# A nanobody against an HxlR-type helix-turn-helix protein

An arginine stands out on one helix of the target, an HxlR-type helix-turn-helix protein from Actinomycetes, offering a hydrogen-bonding tip and a long, greasy stalk. The binder was a nanobody, numbered here sequentially rather than by an antibody scheme. All structures and effects were computed, by comparing predicted interfaces, and none was measured.

Target sequence: MTDPAARFDPVCPSGIAPIRIGDKWTAMVISLLAQEPMRYSTIRAQIGPVTAKVLTTALRDLERDGFVARTEHPGPPRSVHYALTELGRTLLPAIALAVRWAHDHLGAMLDAQEAYDREHARQGRVDLR

Starting binder: EVQLLESGGGLVQAGDSLRLSCAASGRTRGILNMGWFRQAPGKEREFVAAINVVFGITYYADSVKGRFTISRDNAKNTVYLQMNSLKPEDTAIYYCAAHDNLDFYKPWDLSLYDYWGQGTQVTVSS

Predicted starting complex, target first:
Amino acid sequence: MTDPAARFDPVCPSGIAPIRIGDKWTAMVISLLAQEPMRYSTIRAQIGPVTAKVLTTALRDLERDGFVARTEHPGPPRSVHYALTELGRTLLPAIALAVRWAHDHLGAMLDAQEAYDREHARQGRVDLR
Amino acid sequence: EVQLLESGGGLVQAGDSLRLSCAASGRTRGILNMGWFRQAPGKEREFVAAINVVFGITYYADSVKGRFTISRDNAKNTVYLQMNSLKPEDTAIYYCAAHDNLDFYKPWDLSLYDYWGQGTQVTVSS
């Protein structure tokens, strides 16, 4: 079935990749690992108010897609580190562009949302007609 | 157009703590990273710590991990460097720096930083 809207979305990174522009946890994990490999506990401490379920899911998805590698280091005690792969590093410029856009324009977008919501609240009252 | 003003440097003994501050003023809206570099006599300027303004992610040089903590007060556009367990090797001029470069994920890269403070001396005697 061909959807007219599909002409805008068939290969959009936000539609076919696990990385969405503005996805907070994924962008933060990738940005954090750009510096060095890290253990799960270090990642969680740096990101802050993320649940273990959310972070574990994000790391698993990134590993499945080839952006993050999970590595065991032998020795007492054994440790597990997550590292950005070469493929994962290719996401950094895209994240940087999205971060710049959000930093520069998020205020204007939020203003537009408020205006829309005010207008559609009035239209909703009219539509009860 | 961004001005950075450091404060808090001084002379302390090994093992002491010191807190540096860096206030940013001017056109600060575009800044993506703020951080600290240091330069000891006869050495090149080296990365110490940085904080990303958008995500709040902090970065540290290996030589200061566990001893130094960087933080930011968003309301005041001020960055702090808490330096604990100071060693004579930490003696240097400490510079606050900031940049608005899209390569925000490379906070250690000196070449990205366009805005620099005048520096504040930290001296740690044994």
């Amino acid at each position: 079935m061909t959807d007219p809207a599909a002409r805008f979305d068939p290969v959009c990174p936000s539609g076919i990749a696990p990385i969405r522009i503005g996805d907070k946890w994924t962008a933060m994990v990738i940005s954090l690992l750009a510096q060095e490999p890290m253990r799960y506990s270090t990642i969680r401490a740096q990101i802050g108010p993320v649940t273990a379920k959310v972070l574990t899911t994000a790391l698993r998805d990134l590993e499945r897609d080839g952006f993050v590698a999970r590595t065991e280091h032998p020795g007492p005690p054994r440790s597990v580190h997550y590292a950005l792969t070469e493929l994962g590093r290719t996401l950094l410029p895209a994240i940087a562009l999205a971060v710049r856009w959000a930093h520069d324009h998020l205020g204007a977008m939020l203003d537009a949302q408020e205006a829309y919501d005010r207008e559609h609240a009035r239209q909703g009252r009219v539509d009860l007609r | 157009e961004v001005q950075l003003l450091e404060s808090g440097g001084g002379l302390v003994q090994a093992g002491d703590s010191l807190r540096l501050s860096c206030a940013a003023s001017g056109r600060t809206r575009g800044i993506l990273n703020m951080g600290w570099f240091r330069q000891a006599p006869g050495k090149e300027r080296e990365f110490v710590a940085a904080i990303n303004v958008v995500f709040g992610i902090t970065y540290y040089a290996d030589s200061v991990k566990g001893r130094f903590t960087i933080s930011r007060d968003n309301a005041k556009n001020t960055v702090y460097l808490q330096m604990n367990s100071l060693k004579p090797e930490d003696t240097a001029i400490y510079y606050c720096a900031a940049h608005d470069n899209l390569d925000f994920y490379k906070p250690w890269d000196l070449s990205l930083y366009d805005y620099w403070g005048q520096g504040t001396q930290v001296t740690v005697s044994s």

The starting binder surrounded that arginine, R100, with CDR1 and CDR3, while CDR2 covered a largely nonpolar patch around target M28. Each variant was built on the running best.

## R29M and F55W

The backbone of R29 in CDR1 hydrogen-bonded to target H103, and F55 in CDR2 packed against target A27, M28, S31 and V99. The variant was classified as affinity-reducing in the prediction. It could not be placed reliably on the target, and neither substitution could be singled out.

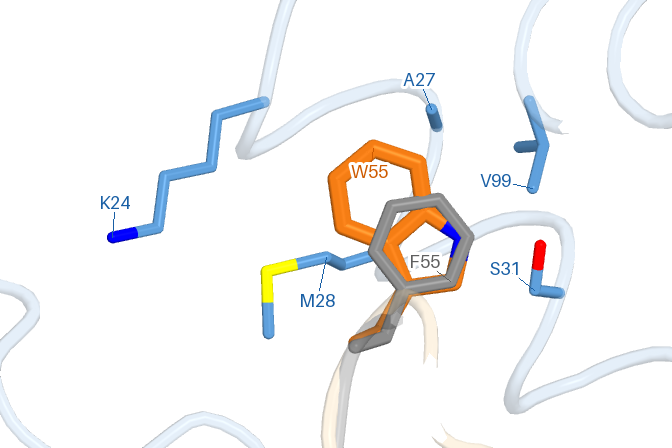
Binder F55W, overlaid on the earlier pose near target A27, M28 and V99, with the old side chain gray, the new one orange and target residues blue. Only one of the repeated predictions is pictured each time, with dashes for its possible hydrogen bonds; the discussion ignores those that don't recur across predictions.

## V53R, D100A and Y105V

V53 in CDR2 grazed target H103. In CDR3, the backbone of D100 bonded to target R100, and Y105 lay against target A34 and L92. Carrying these substitutions, the binder was impaired in predicted binding. No dependable pose emerged. Valine may have been too short to replace the ring, although the altered charges could also have mattered.

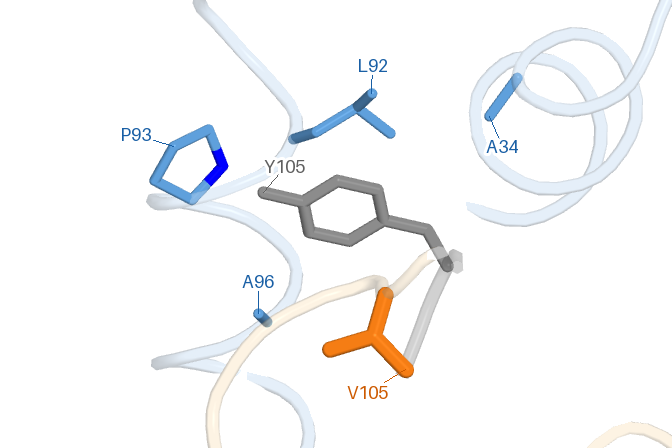
Binder Y105V, overlaid on the earlier pose near target A34 and L92.

## T58S, N101W and W108Y

T58 in CDR2 hydrogen-bonded to target Q46, while in CDR3 N101 brushed target R100 and W108 rested on target Q35. The combination appeared detrimental to modelled binding. Its placement was uncertain, leaving no contacts to explain the loss.

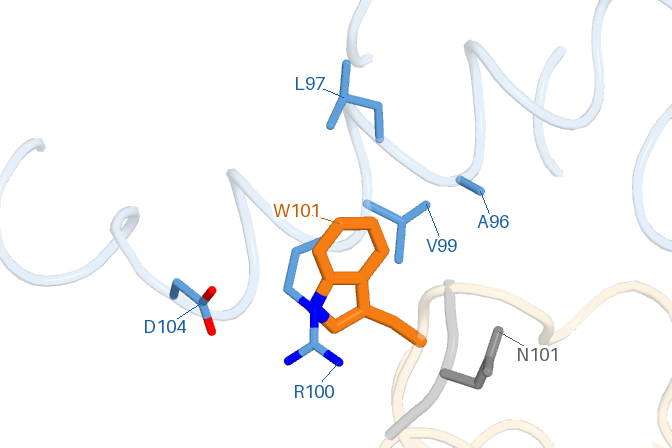
Binder N101W, overlaid on the earlier pose near target A96, L97 and R100.

## Y59L and Y105L

Y59 in CDR2 packed against target Q35, and Y105 against target A34 and L92. When both leucines were introduced, predicted binding was weakened. The complex had no well-defined geometry. Leucine is hydrophobic but lacks a flat face and a hydroxyl, which one or both sites may have missed.

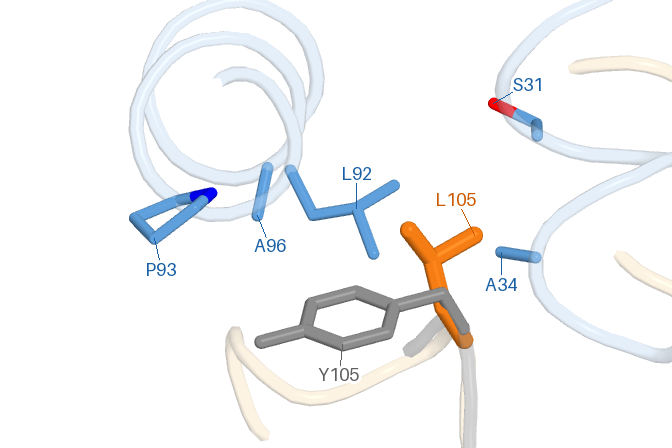
Binder Y105L near target A34 and L92.

## I57L and F104Y

I57 in CDR2 touched target M28 and L32, and F104 in CDR3 sat against target S31, I95 and A96. The prediction classed this variant as affinity-enhancing, and it became the running best.

L57 additionally reached target S31. Y104 kept the ring's packing, extended it to target V99 and hydrogen-bonded to S31. Tyrosine plausibly suited a nonpolar surface bordered by a serine, but the two substitutions were not separated.

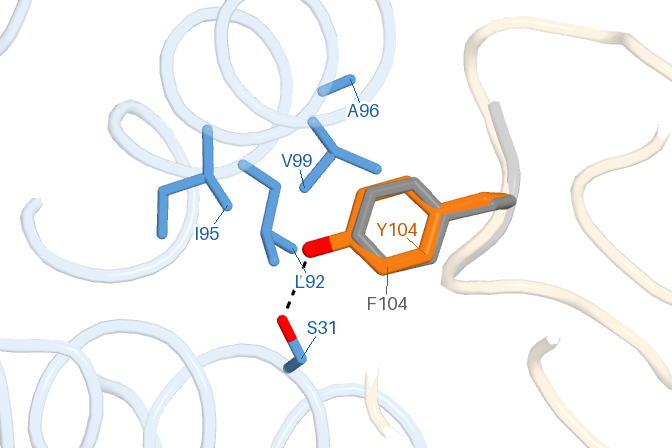
Binder F104Y among target S31, I95, A96 and V99.

## F55T

F55 still covered target A27, M28, S31 and V99. With threonine there, the binder was severely impaired in computed binding relative to the running best. No credible pose remained. Since this substitution came alone, it suggested that a small, partly polar side chain could not replace the phenyl ring on this patch.

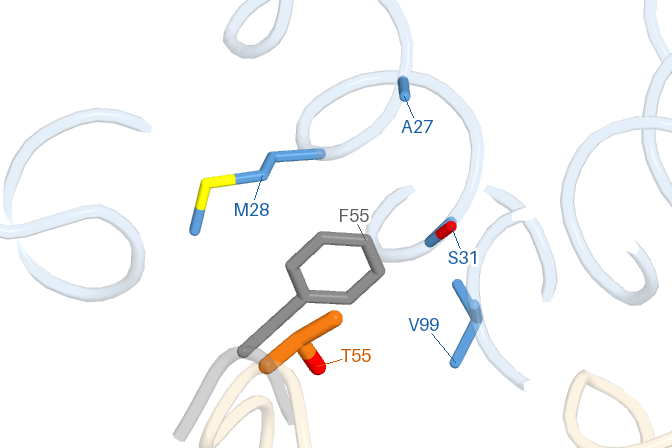
Binder F55T near target A27, M28, S31 and V99.

## V54F, Y59W and W108N

V54 in CDR2 touched target V99 and H103, while Y59 and W108 both leaned on target Q35. The set appeared beneficial to predicted binding and was carried forward.

F54 added target A102 to the valine's contacts, W59 stayed on Q35, and N108 scarcely met it. Binder F55 and L57 lost contact with target S31, and Y104 with target I95. The larger rings may have outweighed these losses, though no one substitution could be credited.

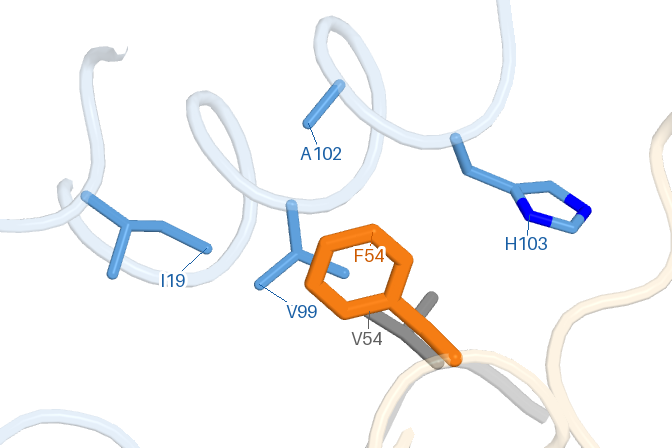
Binder V54F beside target V99, A102 and H103.

## F55T, Y104R and Y105E

F55 packed against target A27, M28 and V99. Y104 bonded to target S31 and touched A96 and V99, and Y105 lay on target A34 and L92. When these substitutions entered the running best, predicted binding was greatly weakened. The binder found no convincing position. Charges probably suited the nonpolar surface poorly, but F55T had already been damaging by itself.

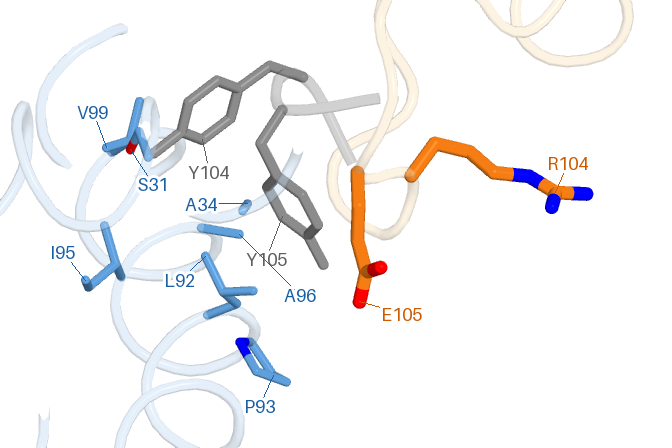
Binder Y104R and Y105E, overlaid on the earlier pose near target S31, A34, L92 and A96.

## Y104W

Y104 combined its bond to target S31 with packing on target S31, A96 and V99. The variant was classified as strongly affinity-reducing in the model, and its pose was unresolved. Phenylalanine and tyrosine had both been accommodated, so the indole's bulk or shape was a likelier cause than loss of the hydroxyl alone.

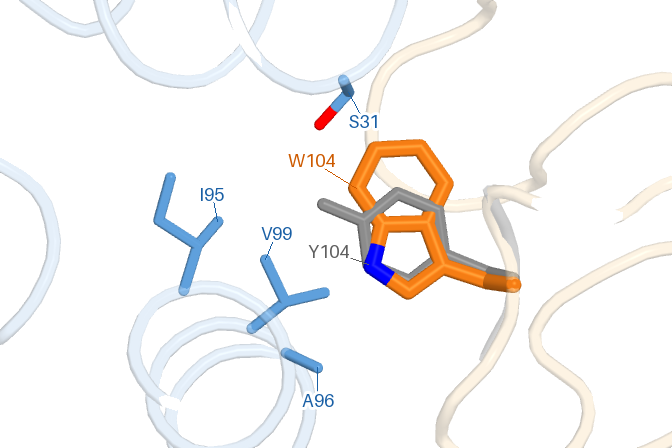
Binder Y104W, overlaid on the earlier pose near target S31, A96 and V99.

## L32F, F54L and L57I

Binder L32 in CDR1 packed against target R100 and H103, F54 against target V99, A102 and H103, and L57 against target M28 and L32. Carrying the new residues, the binder was heavily impaired in predicted binding and could not be positioned with confidence. All were hydrophobic exchanges, which suggested that shape mattered at one or more of these positions.

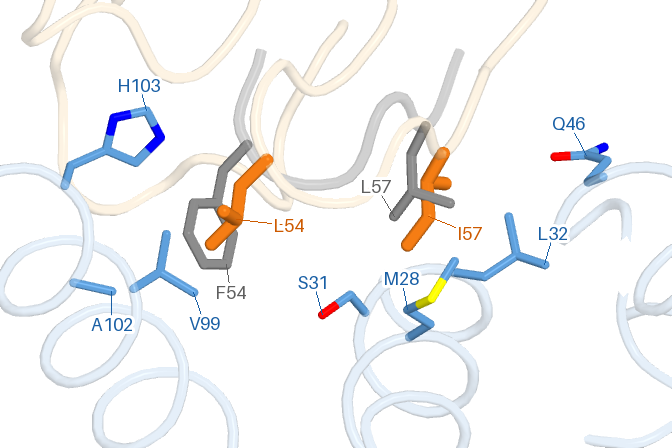
Binder L57I and F54L near target M28, L32, V99 and H103.

## L32D and D100S

Binder L32 lay against target R100 and H103, and binder D100 bonded to R100 through its backbone. The pair appeared highly detrimental to computed binding.

D32 formed a salt bridge with target R100, and S100 kept the backbone bond. However, target H103 lost its packing with binder residues 32 and 54 and its hydrogen bond to the backbone of binder I31. The salt bridge apparently did not repay that disruption, although D100S may have contributed to the loss.

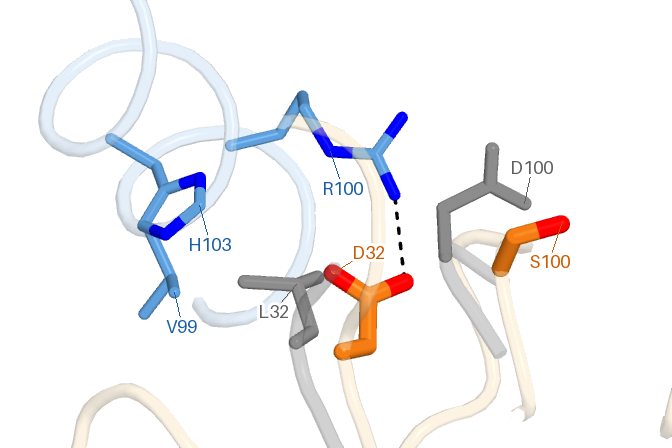
Binder L32D and D100S near target V99, R100 and H103.

## L102N

Binder L102 in CDR3 packed against target A96 and R100. When asparagine was introduced, predicted binding improved, giving a new running best.

N102 gave up A96 but stayed against R100 and gained a hydrogen bond to it. A small neutral amide probably matched this exposed arginine better than a purely nonpolar side chain did.

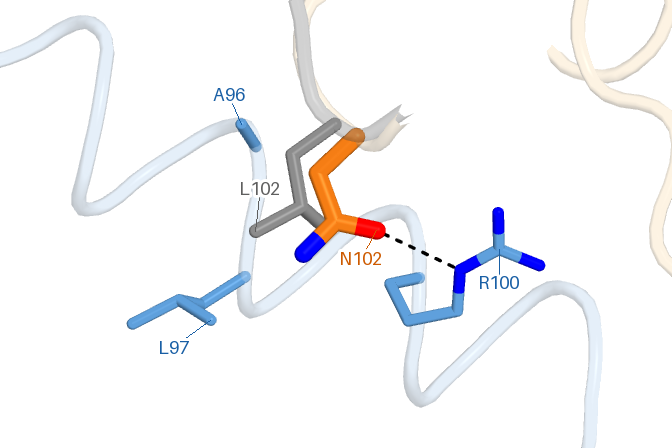
Binder L102N beside target A96, L97 and R100.

## F55P, N102H and Y105D

F55 covered target A27, M28 and V99, and N102 bonded to target R100. Y105 packed against target A34 and L92, with its backbone bonded to target Q35. The predicted classification was strongly affinity-reducing, with no trustworthy pose. Removing both rings was a plausible cause, but proline's backbone constraint or the histidine could have contributed.

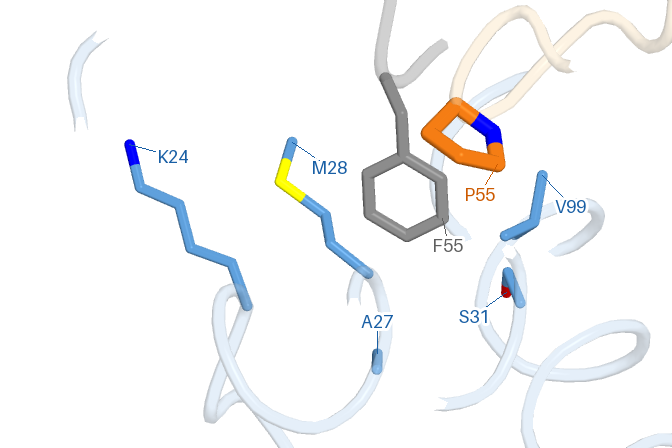
Binder F55P near target A27, M28 and V99.

## N33A, N52L and F55W

N33 in CDR1 and N52 in CDR2 made no lasting target contact, whereas F55 touched target A27, M28 and V99. With these substitutions, the binder was sharply impaired in modelled binding.

W55 kept the same partners and A33 stayed out of contact, while L52 reached target V99 and L57 reached target I47. Yet target R100 lost its backbone bond from binder G30 and its packing with binder L32, and F54 left V99. The loops may have shifted, through added bulk or loss of support from the asparagines.

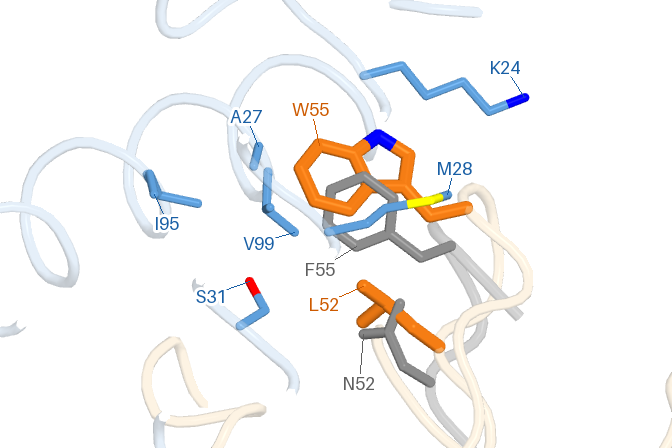
Binder F55W and N52L near target A27, M28 and V99.

## D100E

Binder D100 hydrogen-bonded to target R100 through its backbone. Glutamate appeared essentially inconsequential for predicted binding and was not retained. The bond persisted, as expected for a contact that did not use the side chain.

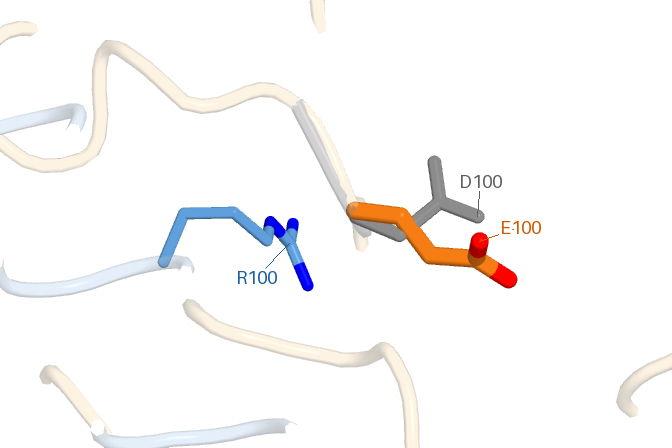
Binder D100E beside target R100.

## What the target favors

The best design carried V54F, I57L, Y59W, L102N, F104Y and W108N. Its predicted binding was far better than that of the start, with moderate confidence in the modelled interface.

Final binder: EVQLLESGGGLVQAGDSLRLSCAASGRTRGILNMGWFRQAPGKEREFVAAINVFFGLTWYADSVKGRFTISRDNAKNTVYLQMNSLKPEDTAIYYCAAHDNNDYYKPNDLSLYDYWGQGTQVTVSS

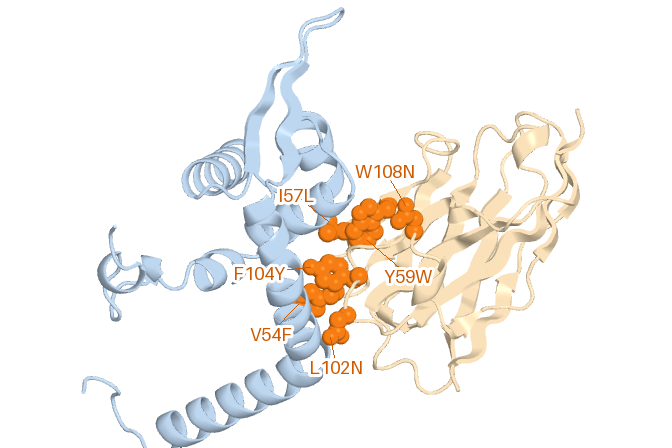
The final complex, with the target pale blue, the binder pale orange and the substituted side chains as orange spheres.

The predictions favored a largely aromatic binder surface. F55 covered target A27, M28 and V99, and Y104 paired packing with a bond to target S31. Each fared far worse when replaced alone, by threonine and tryptophan respectively. Support for F54, L57, W59 and Y105 came only from combined substitutions.

Around target R100 and H103, the predictions favored a neutral hydrogen-bonding amide at binder position 102, leucine at 32 and intact backbone bonds from CDR1. Either acidic residue served at binder position 100. They argued against shrinking F55, enlarging Y104 or gaining a salt bridge at the expense of packing on target H103.